# Nanobody variants against a putative Yersinia pili chaperone

The target is a putative pili chaperone protein from Yersinia.

Target sequence: MKLLKILLIVYFACGGYSAYASIQITATRIIFDEKSKEQVIRVNNIGDLPSLVQVWLESDRDSIDSGDVEKEDLPFVISPPVSRINAGKGKSFRVFKTEEAKVKFPRDRETLLWVNVLDIPPEVENDNAKNKLNLAFRTRLKFLYRPIGLSSDPRVAAESVSWVAKRTGKTINIKGENKSPYHISIGKFVVTDGSKKIDLTGGMILPYSNYEFDFKVTDLSNQPIKLFYSYITDLGAFVEKEIILE

Starting nanobody, numbered sequentially along the chain: QVQLVESGGALVQPGGSLRLSCAASGFEFVILSMRWYRQAPGKEREWVAGIDYLADTTSYEDSVKGRFTISRDDARNTVYLQMNSLKPEDTAVYYCAARALHLSRRGRRSTYWGQGTQVTVSS

Co-folded model of the target and the binder:
Amino acid sequence: MKLLKILLIVYFACGGYSAYASIQITATRIIFDEKSKEQVIRVNNIGDLPSLVQVWLESDRDSIDSGDVEKEDLPFVISPPVSRINAGKGKSFRVFKTEEAKVKFPRDRETLLWVNVLDIPPEVENDNAKNKLNLAFRTRLKFLYRPIGLSSDPRVAAESVSWVAKRTGKTINIKGENKSPYHISIGKFVVTDGSKKIDLTGGMILPYSNYEFDFKVTDLSNQPIKLFYSYITDLGAFVEKEIILE
Amino acid sequence: QVQLVESGGALVQPGGSLRLSCAASGFEFVILSMRWYRQAPGKEREWVAGIDYLADTTSYEDSVKGRFTISRDDARNTVYLQMNSLKPEDTAVYYCAARALHLSRRGRRSTYWGQGTQVTVSS
Repeated sequence: MKLLKILLIVYFACGGYSAYASIQITATRIIFDEKSKEQVIRVNNIGDLPSLVQVWLESDRDSIDSGDVEKEDLPFVISPPVSRINAGKGKSFRVFKTEEAKVKFPRDRETLLWVNVLDIPPEVENDNAKNKLNLAFRTRLKFLYRPIGLSSDPRVAAESVSWVAKRTGKTINIKGENKSPYHISIGKFVVTDGSKKIDLTGGMILPYSNYEFDFKVTDLSNQPIKLFYSYITDLGAFVEKEIILE
Repeated sequence: QVQLVESGGALVQPGGSLRLSCAASGFEFVILSMRWYRQAPGKEREWVAGIDYLADTTSYEDSVKGRFTISRDDARNTVYLQMNSLKPEDTAVYYCAARALHLSRRGRRSTYWGQGTQVTVSS
């Protein structure tokens, strides 16, 4: 393999981003504490062409636009809202809170919004037969607004999720309870009864809510149920958890 | 909205020259590219030339290369098409089109068209 050839003469290849994704965002989520006046979204152009980058917030990750959709009235301002970023350069987009944020969102919990980052590259020059490629990439990040006075802290909240398992025949129900005002982001679950191992999609436990799923086993086992998962911190780090149930 | 107004169309003799203008106006947009199209009587509208604002590159349909030049004046928010060595087959209504990014919302890009300007090349 090419890595083995490089070991003899050169150094190990460093990981890099694909040329298909020319825009790199250094954060995986944005945390906006109410006591802050602004936050920064850093965007880098790791490609070979200039990009026009637009950044905006939305309240719904999967919102569908149909032309004349009215501007959503969120209590944040992004400056600049659009910027050119030349190849190999970066730009910081500043997000400012307006005073309406204190009355717009619930006071007892973290509110989830979504940052959209749209990367518009230069258009293909020859358009004589609709051979034009109009590529644009849209990246979405979680944006977590935290009012002043929330109980606990996000790390303690993530560590305090209680998990229970219930067996009914060949069905195992697993429930995690989030009694905190924070969203708990969970990576991939792995569940095992010692003989069988099942991978499950990760998720998010909303404030004051439960996360629940079932899985079916082919054989009944007397061994304890083990749950392996990770939660994601404010800085984007994965913290591994092993929970033994029953 | 973006509004485009073409001007400069006229009657001209073969071998002559003409300069078309396309002035853009409107609110809350960024122009991505400007393009010229033309439509002769009884024919489909065809692309003639374009300028991409991000890469600052120009492109031309083969039959006009070397005769037509597209350029821009950012201070006037205007794009020009300089047409030299005009031929009778260049007779058409010339349309300006702009592709624009909306600043107010959600990554929307739209194409806007002018009403056209008539160019006639005859002896």

Every structure and every effect on binding described here is a computed prediction, and none is a measurement.

Step 1. The edit is L to P at position 54, in CDR2. The leucine rests against target P50, S51, L52, R84, P121 and P122, and its backbone hydrogen-bonds to R84. The edit is expected to reduce affinity sharply, so the starting design remains the incumbent. The variant cannot be placed reliably on the target, which leaves no new contacts to interpret. Proline may reach too little of this patch or distort the loop.

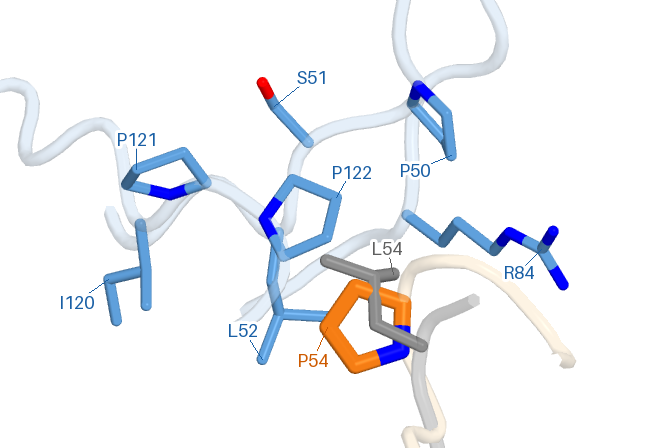
L to P at position 54, with the old side chain in gray, the new one in orange, and target residues including P50, L52, R84 and P122 in blue. Dashes in these pictures mark polar contacts in a single prediction; the discussion ignores those that don't recur across predictions.

Step 2. The edit is L to I at position 54, replacing the same leucine against target P50 to L52, R84, P121 and P122. This variant outperforms the start in silico and becomes the incumbent. Isoleucine keeps the backbone bond to R84 and the contacts with P50, S51, L52 and P122, while its packing shifts from R84 and P121 to target I120. Branching closer to the backbone probably fits this largely nonpolar patch better.

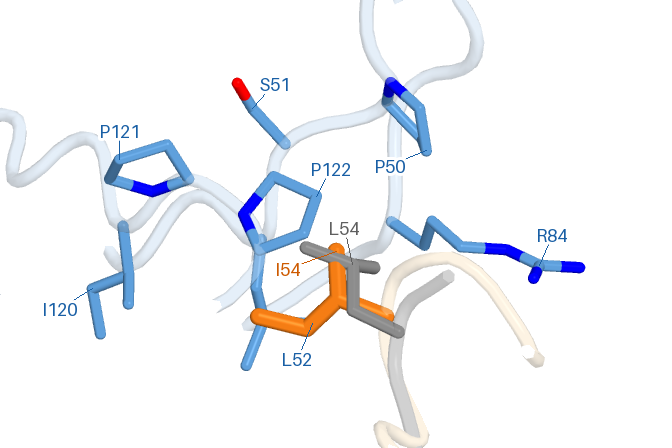
L to I at position 54, shown with target P50, L52, R84, I120 and P122.

Step 3. In CDR3, R to Q at position 106 replaces an arginine that lies against target W56 and E58 and forms a salt bridge with the latter. Predicted affinity is essentially unchanged, and the incumbent stays. Glutamine still touches W56 and now meets target K71. The salt bridge appears dispensable, or the new contact makes up for it.

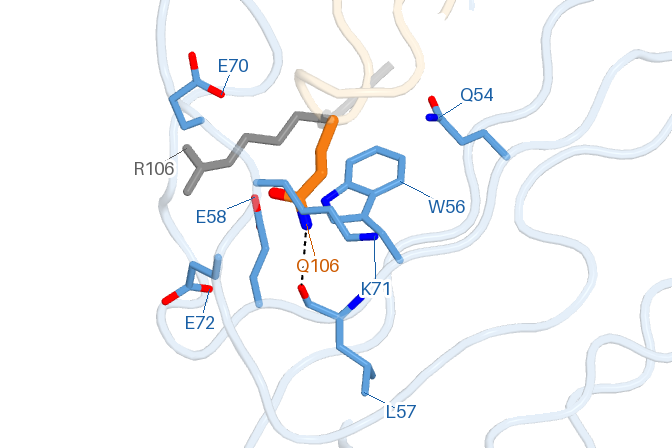
R to Q at position 106, near target W56, E58 and K71.

Step 4. R to P at position 106 again removes the arginine that contacts target W56 and pairs with E58. The edit is computed to be favorable and is carried forward with I54. Proline sits against target W56 and K71. Nearby, binder S104 gains a backbone-to-backbone hydrogen bond with K71, and binder R105 gains a salt bridge with target E70. Since glutamine reaches W56 and K71 without benefit, the likelier explanation is that the proline ring holds the loop in a shape that suits this surface.

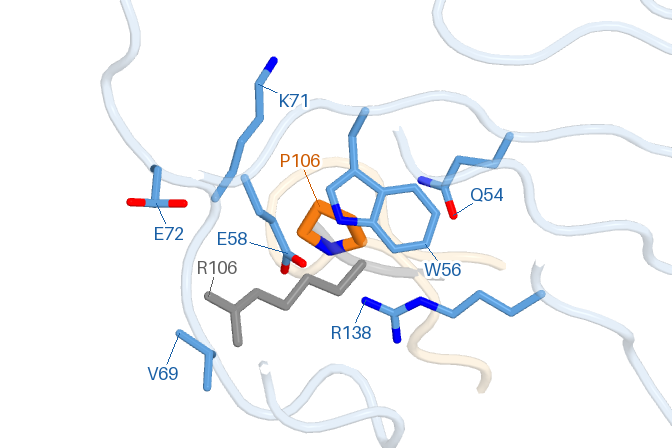
R to P at position 106, with target W56, E58, V69 and K71.

Step 5. The edit is S to N at position 59, where the CDR2 serine only grazes target E125. The variant performs about as well as the incumbent in silico and is not kept. Asparagine makes contact with target N126, which seems to add little at this edge of the interface.

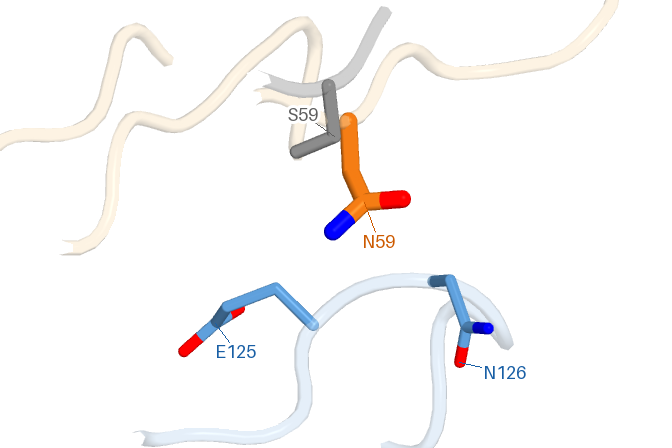
S to N at position 59, beside target E125 and N126.

Step 6. R to E at position 105 reverses the charge of a CDR3 residue that leans on target E70 and forms a salt bridge with it. The computed effect is roughly neutral, so arginine stays. Glutamate just brushes target V69. Binder S104 and P106 lose their contacts with target K71, and binder R108 leaves target G67. In exchange, binder L32 meets target I120, binder L103 meets target V82, and binder D56 forms a salt bridge with target R84. These gains may offset the losses.

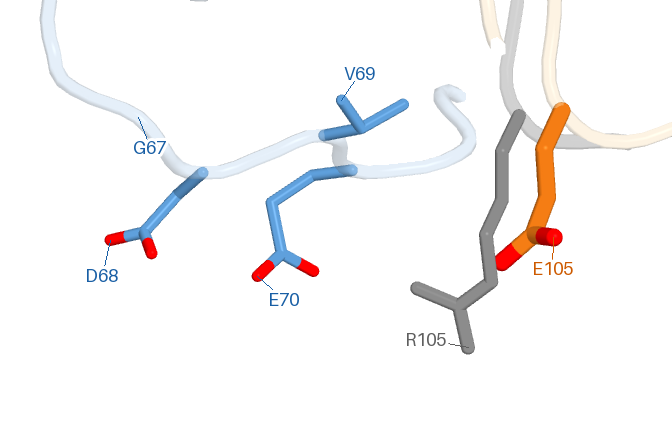
R to E at position 105, alongside target G67, D68, V69 and E70.

Step 7. G to F at position 107 puts an aromatic ring on a CDR3 residue whose backbone hydrogen-bonds to target Q54. The variant underperforms the incumbent by a wide margin in silico and is dropped. Phenylalanine reaches target W56, D65, L118 and R138, but the bond to Q54 disappears. So do the hydrogen bonds from binder H102 to Q54 and from binder S33 to target E123. Making room for the ring probably pushes the binder off these polar anchors, a cost the added packing does not repay.

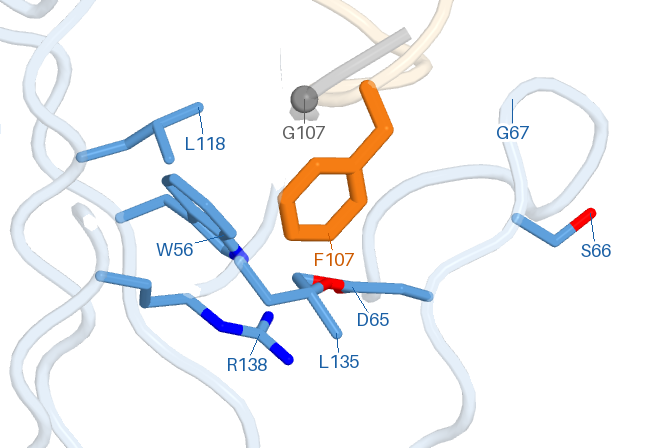
G to F at position 107, among target W56, D65, L118 and R138.

Step 8. The edit is R to K at position 108, where the CDR3 arginine touches target G67 and forms a salt bridge with D68. No appreciable change in affinity is expected, and the incumbent stands. Lysine reproduces both interactions, which suggests that either long, positive side chain suits this acidic loop.

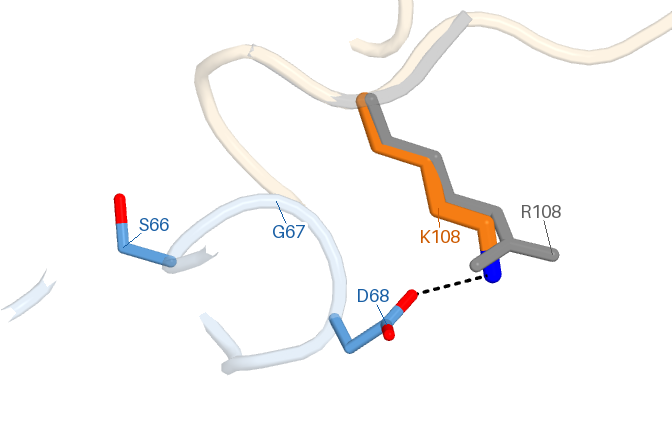
R to K at position 108, next to target S66, G67 and D68.

Step 9. L to Q at position 101 replaces a CDR3 leucine nestled against target Q54, V82 and I120. This edit is computed to be unfavorable, so leucine is retained. Glutamine hydrogen-bonds to Q54 and still touches I120, but it loses V82, and binder G107 loses its backbone bond to Q54. New contacts from binder L32 to I120 and binder L103 to V82 do not make up the difference. The site likely prefers a nonpolar side chain, and the new amide may disturb the way Q54 meets the loop backbone.

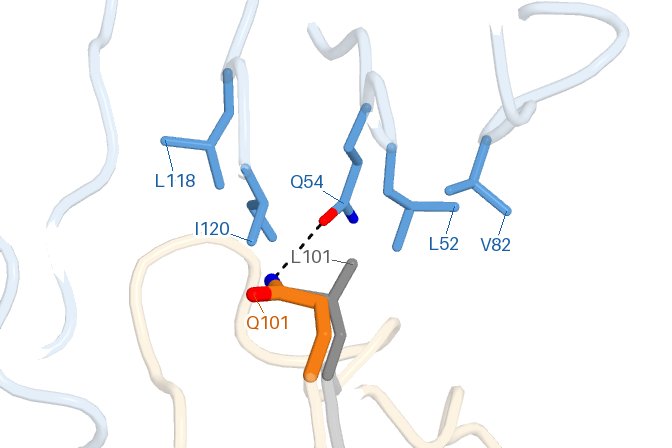
L to Q at position 101, with target Q54, V82 and I120.

Step 10. Two edits come together: I to P at position 54 and G to A at position 107. The isoleucine contacts target P50, S51, L52, I120 and P122 and bonds through its backbone to R84, while the glycine backbone bonds to target Q54. The pair is expected to reduce affinity greatly, and neither edit is kept. Both backbone bonds survive, alanine touches target W56, and binder L103 gains target V82, but proline's packing shrinks to P122 alone. That loss is a plausible cause, given step 1, although the effect of alanine cannot be separated from it.

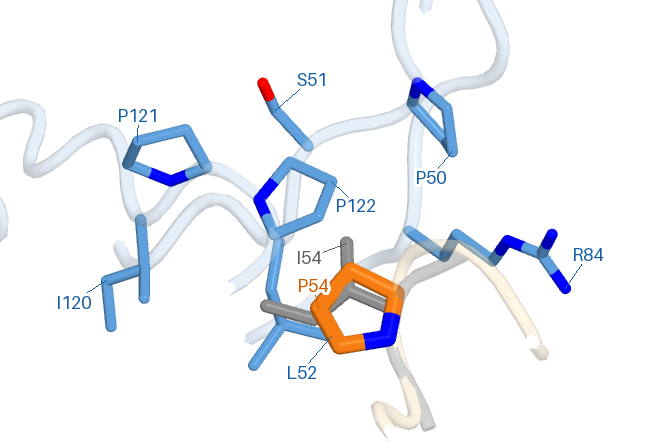
I to P at position 54, shown with target P50, S51, L52, R84, I120 and P122.

Step 11. R to Y at position 105 exchanges the arginine paired with target E70 for an uncharged aromatic residue. In silico the result is about level with the incumbent, which is retained. Tyrosine lies along target V69 and E70 without the salt bridge, and binder R108 gains a hydrogen bond to the backbone of target G67. Together with step 6, this suggests that position 105 does not need a positive charge.

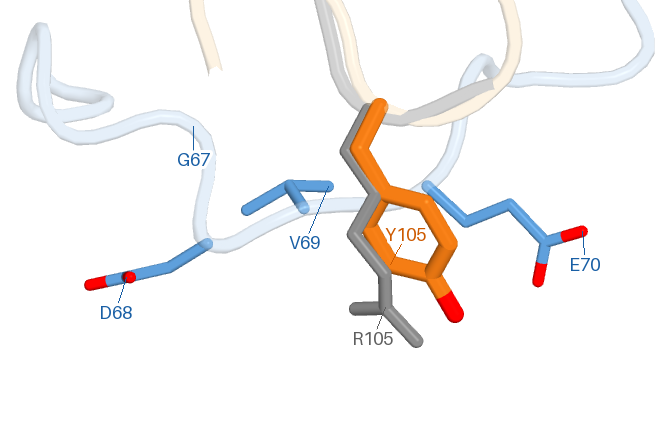
R to Y at position 105, by the target loop from G67 to E70.

Step 12. The edit is S to N at position 104, a CDR3 residue whose backbone hydrogen-bonds to that of target K71. Expected affinity hardly moves, and serine stays. Asparagine keeps the bond, as is reasonable for an interaction that uses no side chain. Binder R99 also gains a hydrogen bond to target N134 and binder L103 meets target V82, but the contacts do not explain why these additions bring no benefit.

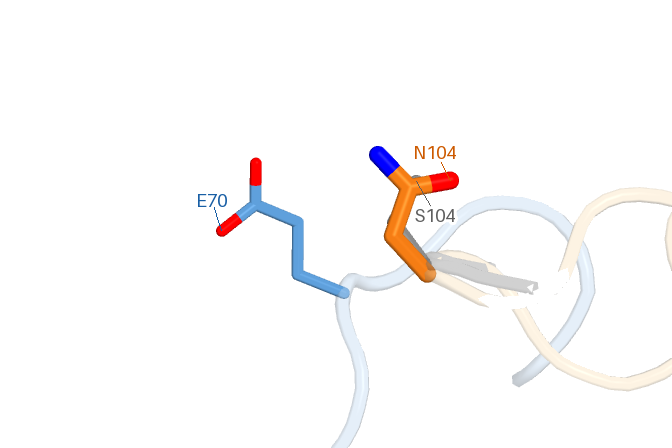
S to N at position 104, near target E70.

Step 13. In CDR1, L to I at position 32 alters a residue in only glancing contact with target L52. The edit is computed to make little difference and is not adopted. Isoleucine skims target L52 and I120, probably too lightly for the change in branching to matter.

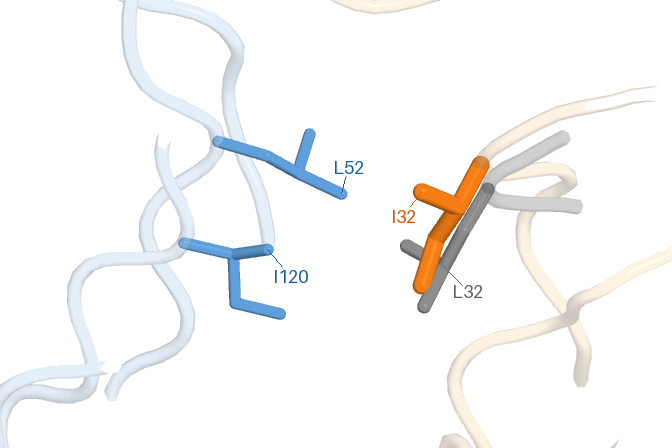
L to I at position 32, with target L52 and I120.

Step 14. Two CDR3 edits are combined: H to S at position 102 and R to I at position 109. The histidine backbone hydrogen-bonds to target Q54, and the arginine rests on target I120. Together the edits are expected to enhance affinity, and the variant becomes the incumbent. Serine and isoleucine preserve those respective contacts, while binder L32 settles against I120 and binder R105 against target V69. Isoleucine may be a better partner for nonpolar I120, and the smaller serine may ease the fit of the loop, but neither edit is tested alone, so the credit belongs to the pair.

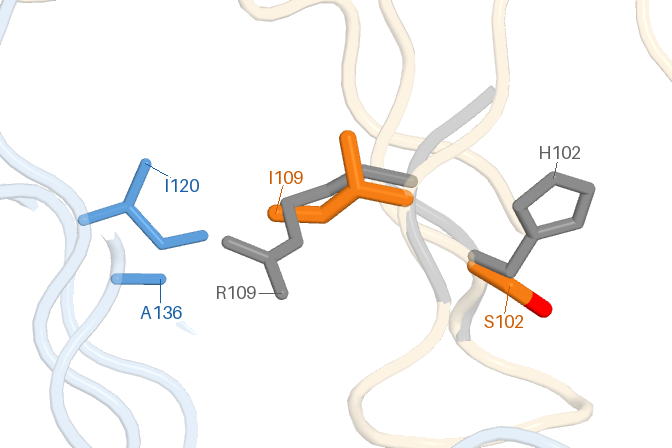
R to I at position 109 and H to S at position 102, with target I120 and A136.

The best design overall is the one from step 14, which carries I54, S102, P106 and I109. It far outperforms the start in silico, and its interface is predicted with confidence.

Final sequence: QVQLVESGGALVQPGGSLRLSCAASGFEFVILSMRWYRQAPGKEREWVAGIDYIADTTSYEDSVKGRFTISRDDARNTVYLQMNSLKPEDTAVYYCAARALSLSRPGRISTYWGQGTQVTVSS

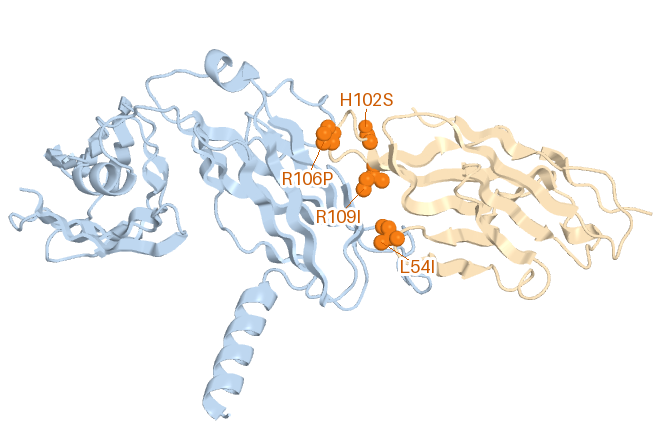
The whole final complex, with the target in pale blue, the binder in pale orange, and side chains that differ from the start as orange spheres.

Against this target, the predictions favor aliphatic side chains gathered around target I120. Binder position 54 does best with isoleucine, which also covers target P50 to L52 and P122. Position 101 favors leucine over glutamine against target Q54 and V82. Isoleucine at 109 is favored in combination with serine at 102.

The predictions also favor a CDR3 shape that lets the backbone make hydrogen bonds, from binder positions 102 and 107 to target Q54 and from 104 to target K71. Proline at 106, against target W56, and glycine at 107 appear to support that shape. Around this core, binder S33, R35 and R99 engage target E123, and binder D56 pairs with target R84, although no edit tests those positions directly. Either arginine or lysine at 108 serves target D68.

The choices to avoid, on these predictions, are proline at binder position 54, a bulky ring at 107 and a polar amide at 101. Binder positions 32, 59, 104 and 105 tolerate the substitutions tried, with no computed gain.